# Nanobody variants against the toxin RelE

The target is the toxin RelE: MSDAPTDSPAPYRVEVASPARRDLQRLPSRIVHAVIEFISGPLAGNPHRLSKPLRNDLAGLHSARRGDYRVLLRIDDPNHTIVVVRIDHRAHAYRT

The starting nanobody, numbered sequentially along its chain, is: EVQLVESGGGLVQPGGSLRLSCVGSGRISRLYLTGWYRQAPGQEPEFLARIISDGSTKYADSVKGRFTISRDLAKSTVYLQMDYLKPEDTAVYYCNAFDLPLFVAAWGQGTQVTVSS

The predicted pose of the binder on its target:
């Protein structure tokens, strides 16, 4: 009975870091609803399945895409928590 | 920190009804989103319903017309009324919530619902 956990893990706790809080404040309310529903429900339920690990300068982060937005997160398995660090929307007039 | 406790599960015959309760550690009125999921053994959690801060609701097609989400702000409680229950509704039922002022979300530990003769 040393099997790995099943595919039905307990849902993760969610925290939203300060950069992602600012990202939410700049988004239209429909996108905010969709993002919060996604991170609180499906993503929290199985963050490893619904996100992909990033490499290089972003190693340690994961990316989850849903339609026109992308969520960047850290998955803290020891604390059973995901930390949302950025929320990017496909901005067509955005320049940095 | 958001903490949630579900109650009201139990054994019920097919065609029966149950009302689940989800009580939060803080005021429900500050929660941006509260929702219900269920999970049968060996399956992923299934979305059922959610209510957001303005009172608007959303339901999964599989339960629309049978399940109703509601809230009582005075009691800091969100409810799931389940009618016309079927054996396939047997699962552990979880509530979740997103607390917008704190920017955190969590799920409760669940309540068992069993629909059997």
């Amino acid at each position: 009975m040393s099997d790995a956990p099943t595919d039905s893990p307990a849902p993760y706790r969610v925290e939203v870091a300060s950069p992602a809080r600012r990202d939410l404040q700049r988004l239209p309310s429909r996108i905010v609803h969709a993002v919060i529903e996604f991170i609180s429900g499906p993503l929290a339920g199985n963050p490893h399945r619904l996100s992909k690990p990033l490499r290089n300068d972003l190693a340690g982060l994961h990316s989850a895409r849903r339609g026109d937005y992308r969520v960047l997160l850290r998955i803290d398995d020891p604390n059973h928590t995901i930390v949302v660090v950025r929320i990017d929307h496909r901005a067509h007039a955005y320049r940095t | 920190e958001v903490q949630l406790v579900e109650s009201g599960g139990g054994l019920v015959q097919p065609g029966g009804s149950l009302r689940l309760s989800c009580v939060g550690s803080g005021r429900i009125s500050r929660l941006y989103l509260t929702g219900w999921y269920r999970q049968a053994p060996g399956q992923e959690p299934e979305f059922l319903a959610r209510i957001i801060s303005d009172g608007s609701t959303k339901y999964a097609d599989s339960v629309k017309g049978r399940f109703t989400i509601s809230r009582d702000l005075a009691k800091s409680t969100v409810y799931l009324q389940m009618d016309y229950l079927k054996p396939e509704d047997t699962a552990v039922y979880y509530c979740n919530a997103f607390d917008l002022p704190l920017f955190v979300a969590a799920w409760g530990q669940g309540t068992q619902v069993t629909v059997s003769s």

All structures and binding effects here are computed rather than measured, and they could be mistaken.

## Phenylalanine 98 to methionine, alanine 105 to leucine

Q: How would you describe the impact of these two CDR3 replacements on binding?

A: Strongly negative, by prediction. In the starting binder, Phe98 rests against target Val16 and Ile36, while Ala105 touches target Val14 and Ser40 and forms a backbone hydrogen bond with Val14. The variant has no reliable pose. Losing the ring or crowding the backbone could be responsible, and the starting design remains the running best.

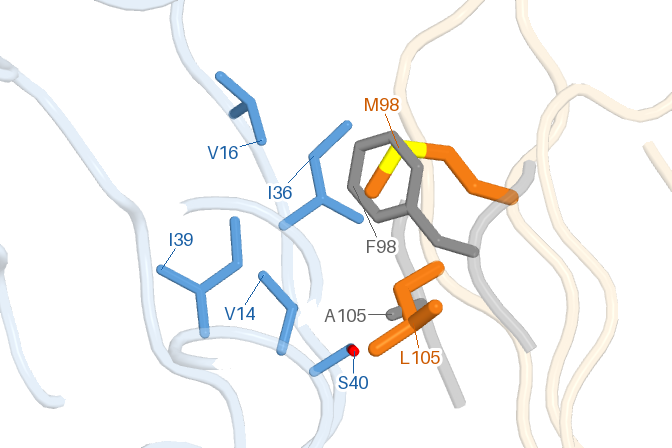
Binder alanine 105 to leucine and phenylalanine 98 to methionine near target Val14, Val16, Ile36 and Ser40, with old side chains gray, new ones orange and target residues blue. The close-ups each come from a single predicted structure, whose polar contacts are dashed; some don't hold up in repeat predictions, and the text doesn't count them.

## Tyrosine 32 to threonine

Q: Is the version with threonine in CDR1 a better binder than the running best?

A: No, it is predicted to be far poorer. Binder Tyr32 lies against target His33 and Ile36 and hydrogen-bonds to the histidine, whereas the short threonine only grazes them. The pose shifts, and although binder Pro45 gains contact with target Gly45, CDR3 loses its backbone bonds to target Val14 and Val16.

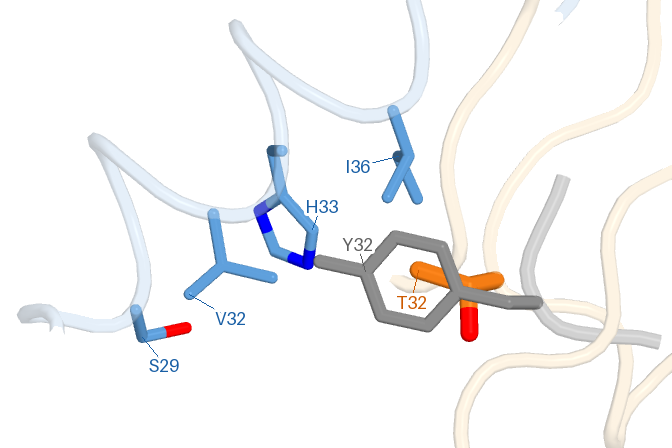
Binder tyrosine 32 to threonine beside target His33 and Ile36.

## Leucine 33 to isoleucine, leucine 102 to asparagine

Q: How would binding shift with these replacements in CDR1 and CDR3?

A: It is expected to weaken. Binder Ile33 meets target Ile36 and Glu37 as leucine does, and position 102 only brushes target Arg21 either way. Elsewhere, binder Glu1 loses its salt bridge to target Arg13, and binder Val104 leaves target Glu15. The local contacts do not explain these losses.

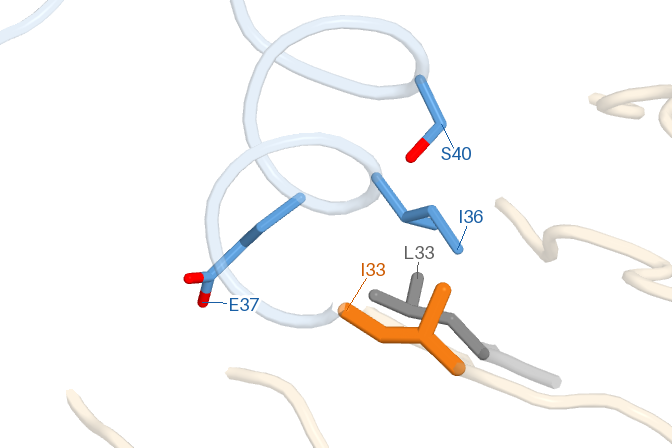
Binder leucine 33 to isoleucine near target Ile36, Glu37 and Ser40.

## Phenylalanine 98 to alanine, alanine 105 to glycine

Q: Should this pair of CDR3 replacements be avoided?

A: Yes, predicted binding drops sharply, and no dependable pose emerges. The binder gives up both the ring against target Val16 and Ile36 and the methyl group against target Val14 and Ser40. The ring is plausibly the greater loss, although this variant cannot separate the two.

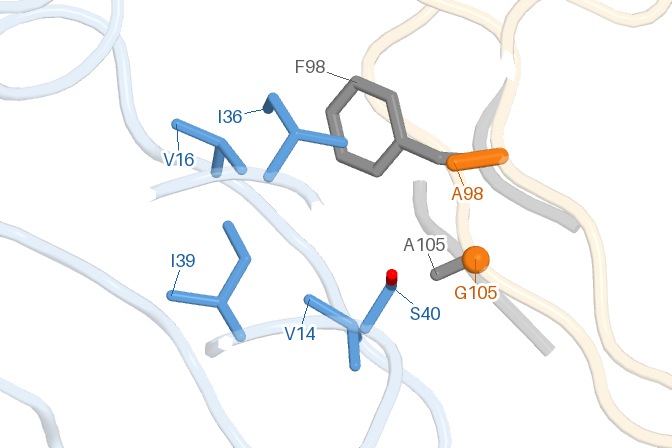
Binder alanine 105 to glycine and phenylalanine 98 to alanine near target Val14, Val16, Ile36 and Ser40.

## Phenylalanine 98 to tyrosine

Q: What impact does adding a hydroxyl to this binder ring have?

A: A strongly negative one, most likely, with the model unable to settle on a pose. Phe98 faces the nonpolar side chains of target Val16 and Ile36, where a hydroxyl may find neither room nor a hydrogen-bond partner.

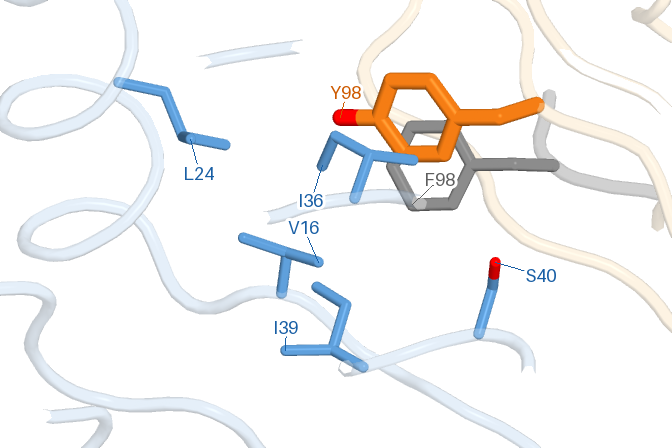
Binder phenylalanine 98 to tyrosine among target Val16, Leu24, Ile36, Ile39 and Ser40.

## Leucine 33 to aspartate, phenylalanine 103 to methionine

Q: Does this CDR1 and CDR3 variant bind better than the running best?

A: No, it is computed to be much poorer, and its placement is uncertain. Aspartate puts a negative charge where binder Leu33 touches target Ile36 and the likewise negative Glu37. Methionine removes the ring that binder Phe103 lays against target Val16, Arg21 and Leu24. Either could be costly.

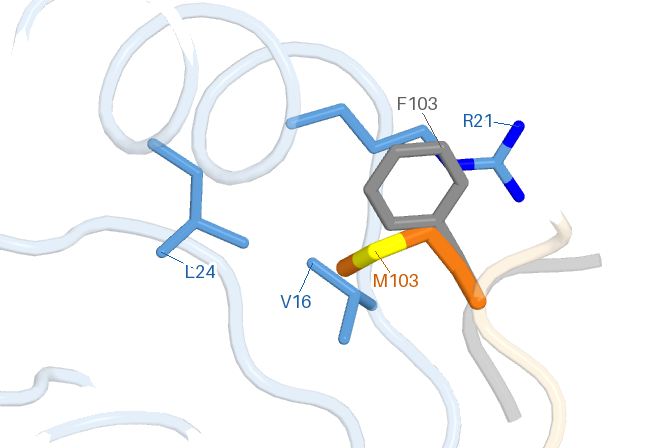
Binder phenylalanine 103 to methionine, overlaid on the earlier design's pose, near target Val16, Arg21 and Leu24.

## Phenylalanine 103 to tryptophan, alanine 105 to tyrosine

Q: How would binding shift if the binder took on these larger CDR3 residues?

A: It is predicted to weaken greatly, leaving no trustworthy pose. Binder positions 103 and 105 pair their backbones with the target strand at Val16 and Val14. Such bonds require a close approach, which extra bulk at either position may obstruct.

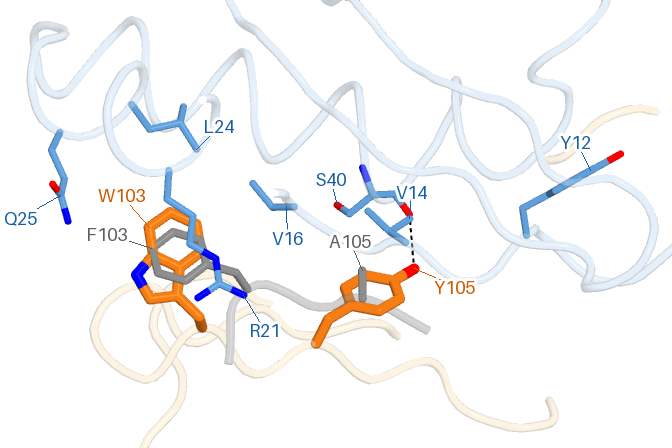
Binder phenylalanine 103 to tryptophan and alanine 105 to tyrosine near target Val14, Val16, Arg21, Leu24 and Ser40.

## Tyrosine 32 to arginine

Q: Should arginine be avoided at this CDR1 position?

A: Yes, modelled binding falls steeply, with no convincing pose. Arginine can donate hydrogen bonds, but its flexible, charged chain is probably a poor substitute for the binder's aromatic ring against target His33 and Ile36.

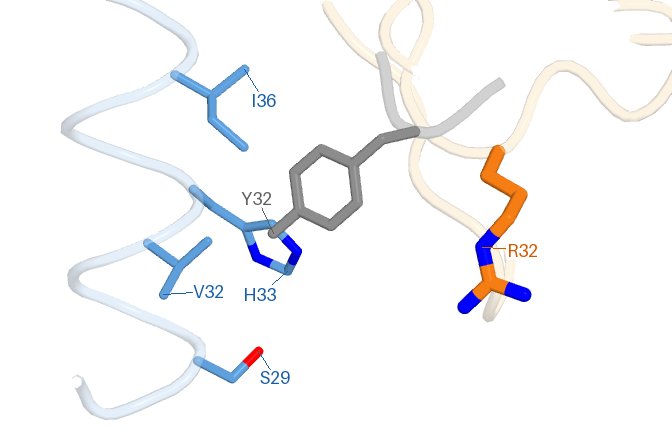
Binder tyrosine 32 to arginine beside target His33 and Ile36.

## Leucine 33 to tyrosine, arginine 50 to lysine

Q: How would you describe the impact of these CDR1 and CDR2 replacements?

A: Very negative, by prediction, and the variant cannot be placed with confidence. Binder Arg50 only skims target Glu37, and lysine keeps its charge. A bulky tyrosine where binder Leu33 meets target Ile36 and Glu37 seems the likelier problem, but neither replacement is tested alone.

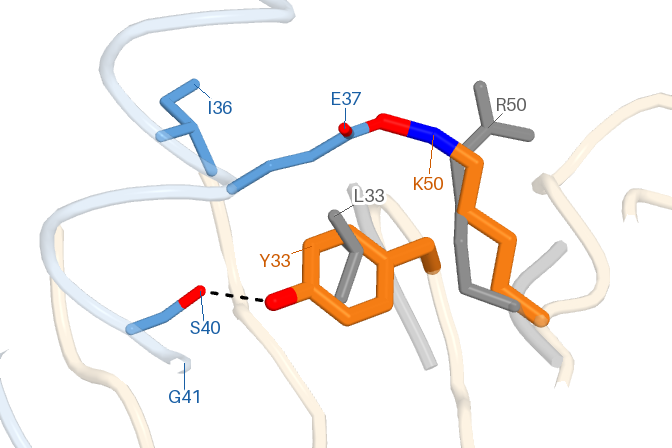
Binder leucine 33 to tyrosine and arginine 50 to lysine near target Ile36, Glu37 and Ser40.

## Tyrosine 32 to leucine, phenylalanine 103 to methionine

Q: Is the version without these two aromatic rings a better binder than the running best?

A: No, it is expected to be far poorer. Binder Leu32 still touches target His33 and Ile36 but makes no hydrogen bond. Binder Met103 keeps the backbone bond to target Val16 and contact with Val16 and Arg21, yet misses Leu24. Binder Leu33 also loses target Ile36. Nonpolar character alone appears insufficient at one or both replaced positions.

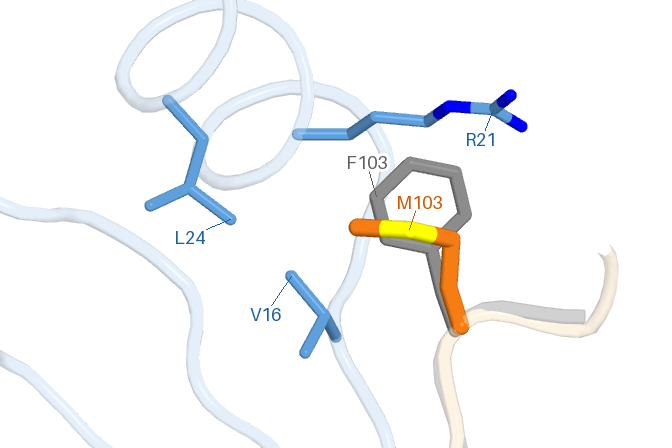
Binder phenylalanine 103 to methionine near target Val16, Arg21 and Leu24.

## Phenylalanine 103 to tyrosine

Q: How would binding shift if this CDR3 ring took on a hydroxyl?

A: It is predicted to strengthen. Binder Tyr103 preserves the backbone bond to target Val16 and the packing against Val16, Arg21 and Leu24, and adds a hydrogen bond to target Gln25. The hydroxyl apparently finds a polar partner without disturbing the ring. This variant becomes the running best.

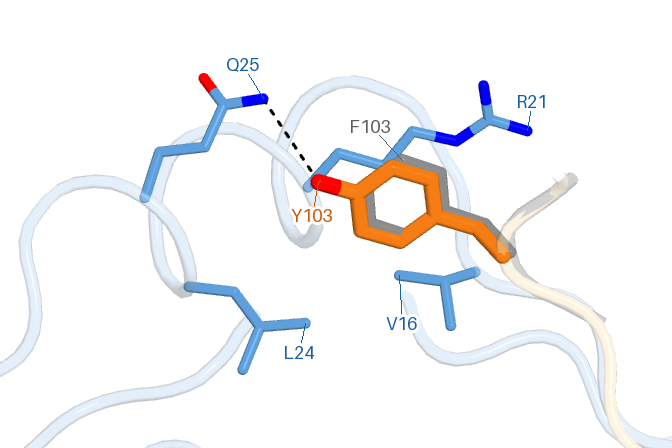
Binder phenylalanine 103 to tyrosine near target Val16, Arg21, Leu24 and Gln25.

## Isoleucine 52 to alanine, leucine 102 to glutamine

Q: Should these replacements in CDR2 and CDR3 be avoided?

A: Yes, computed binding drops a long way. Binder Ile52 leans on target His33, while alanine keeps no steady contact. Position 102 only brushes target Arg21 before and after. The lost packing is the visible explanation, though the glutamine may contribute.

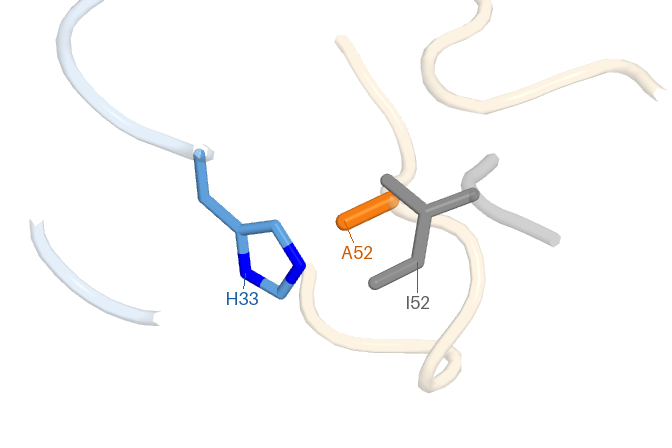
Binder isoleucine 52 to alanine beside target His33.

## Tyrosine 103 to valine

Q: What impact does valine have at this CDR3 position?

A: A severely negative one, by prediction, with no reliable pose. Valine is probably too short to cover target Val16, Arg21 and Leu24 as binder Tyr103 does, and it has no hydroxyl for target Gln25.

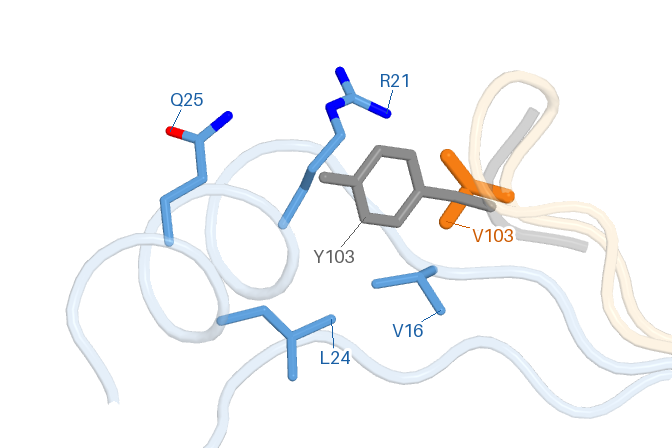
Binder tyrosine 103 to valine near target Val16, Arg21, Leu24 and Gln25.

## Arginine 50 to asparagine, alanine 105 to glycine

Q: Does this CDR2 and CDR3 variant bind better than the running best?

A: Yes, it is modelled as the better binder. Binder Arg50, which by now hydrogen-bonds to target His33, gives way to an asparagine bonded to target Glu37. Binder Gly105 sheds alanine's packing but keeps the backbone bond to target Val14, and binder Phe98 gains contact with target Ile39 and Ser40. Removing the methyl may let that ring settle closer, though the credit cannot be divided. Both replacements join the running best.

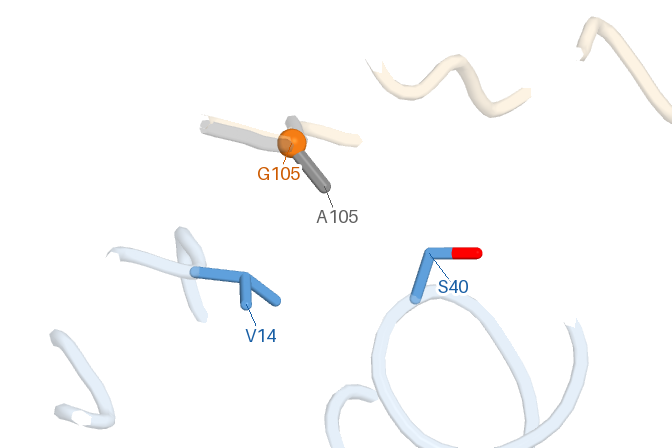
Binder alanine 105 to glycine near target Val14 and Ser40.

## Isoleucine 52 to tyrosine, proline 101 to glutamate

Q: How would binding shift with this pair in CDR2 and CDR3?

A: It is expected to strengthen. Binder Tyr52 keeps the contact with target His33 and adds a hydrogen bond to target Glu37, while binder Asn50 loses its own. Binder Trp107 also reaches target Ala44. Position 101 has no steady contact in either form, so tyrosine is the likelier contributor, although it is not isolated. Both replacements enter the running best.

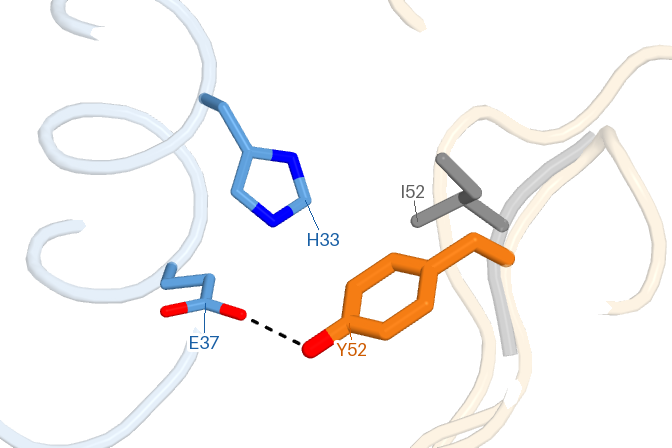
Binder isoleucine 52 to tyrosine beside target His33 and Glu37.

## Tyrosine 32 to lysine

Q: Should lysine be avoided at this CDR1 position?

A: Yes, predicted binding drops. Binder Lys32 still touches target Ile36 but loses both the packing and the hydrogen bond with target His33. Farther away, binder Glu44 loses its packing against target Asn46. A slender chain seems unable to cover the surface that the ring spans.

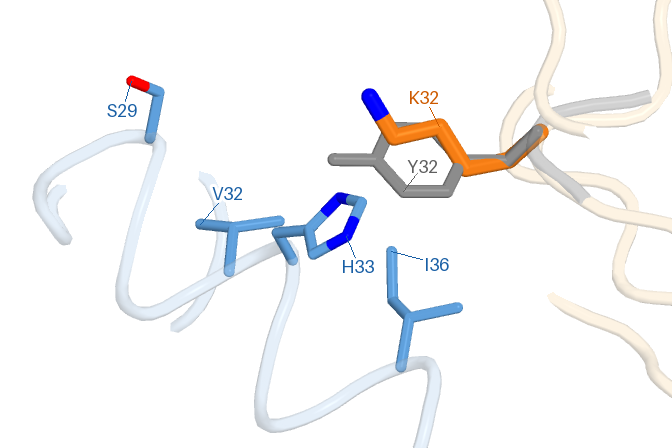
Binder tyrosine 32 to lysine beside target His33 and Ile36.

## Tyrosine 32 to phenylalanine

Q: How would you describe the impact of removing this CDR1 hydroxyl?

A: Negligible, according to the prediction. Binder Phe32 lies against target His33 and Ile36 without the hydrogen bond. Set beside the threonine, arginine and lysine results, this suggests that the ring matters more than the hydroxyl. The running best keeps tyrosine.

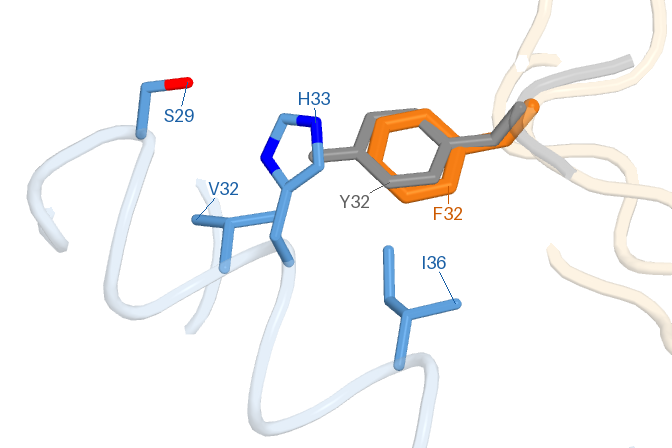
Binder tyrosine 32 to phenylalanine beside target His33 and Ile36.

## Leucine 33 to lysine, leucine 100 to valine

Q: Is this CDR1 and CDR3 version a better binder than the running best?

A: No, it is computed to be poorer. Binder Lys33 gains a salt bridge to target Glu37 and a hydrogen bond to target Ser40, and binder Asn50 bonds to Glu37 again. However, binder Lys58 loses its salt bridge to that glutamate, and binder Trp107 switches its hydrogen bond from the backbone of target Ser40 to that of Tyr12. Binder Val100 only grazes target Ile36, where leucine packs. The new polar contacts seem largely to displace old ones while packing is lost.

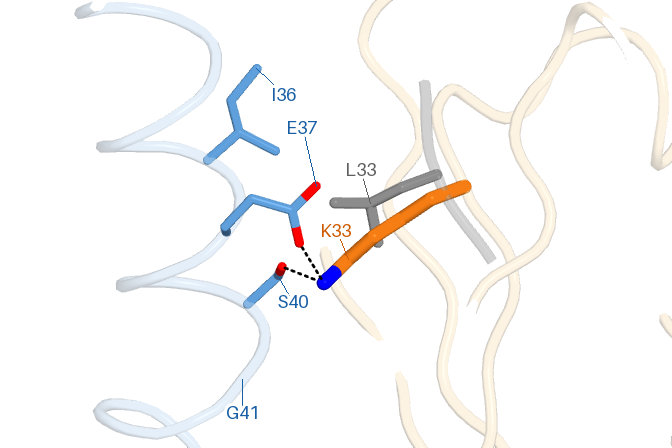
Binder leucine 33 to lysine near target Ile36, Glu37 and Ser40.

## Leucine 100 to tyrosine, glycine 105 to aspartate

Q: How would binding shift if the binder took on these CDR3 replacements?

A: It is predicted to weaken greatly, with no dependable pose. Tyrosine enlarges the binder side chain against target Ile36, and aspartate adds bulk and charge where binder Gly105 bonds to the backbone of target Val14. Either could spoil the fit.

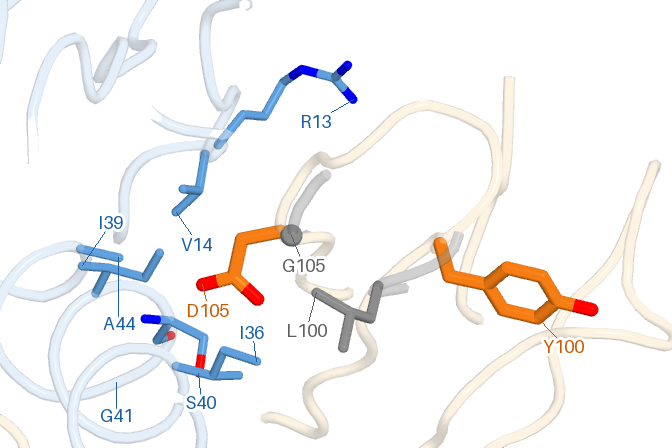
Binder leucine 100 to tyrosine and glycine 105 to aspartate, overlaid on the earlier design's pose, near target Val14, Ile36 and Ser40.

## The final design and what RelE asks of a binder

The best design overall carries arginine 50 to asparagine, isoleucine 52 to tyrosine, proline 101 to glutamate, phenylalanine 103 to tyrosine and alanine 105 to glycine. It is predicted to bind far better than the start, with a confidently modelled interface.

Its sequence is: EVQLVESGGGLVQPGGSLRLSCVGSGRISRLYLTGWYRQAPGQEPEFLANIYSDGSTKYADSVKGRFTISRDLAKSTVYLQMDYLKPEDTAVYYCNAFDLELYVGAWGQGTQVTVSS

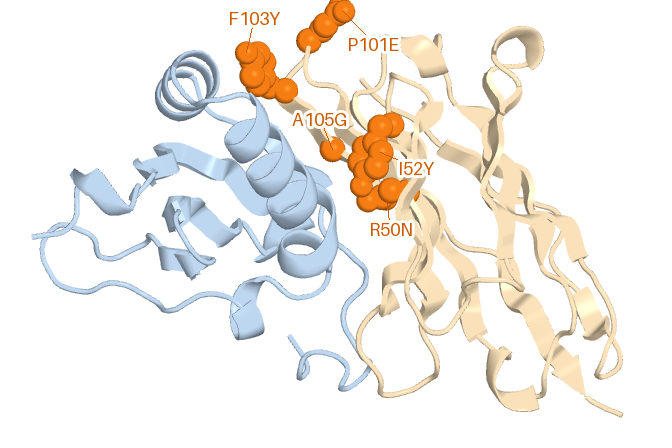
The whole final complex, with the target pale blue, the binder pale orange and side chains that differ from the start as orange spheres.

The predictions favor a CDR3 that pairs its backbone with target Val14 and Val16. They favor phenylalanine at binder position 98, against target Val16, Ile36, Ile39 and Ser40, and tyrosine at 103, spanning target Val16, Arg21 and Leu24 and bonding to Gln25. Position 105 appears to need glycine or alanine, since every larger residue there, always tried alongside another replacement, comes with a large predicted loss.

Around target His33, Ile36 and Glu37, they favor an aromatic ring at binder position 32, tyrosine at 52 and the original leucines at 33 and 100, with binder Lys58 supplying a salt bridge to Glu37. Untested positions complete the modelled interface: binder Glu44 pairs with target Arg49, and binder Asn96 and Trp107 bond to the backbone of target Ser40.

The predictions argue against giving up the rings at binder positions 32, 98 and 103, crowding the paired backbones, and adding polar groups that lack a partner or merely displace an existing bond.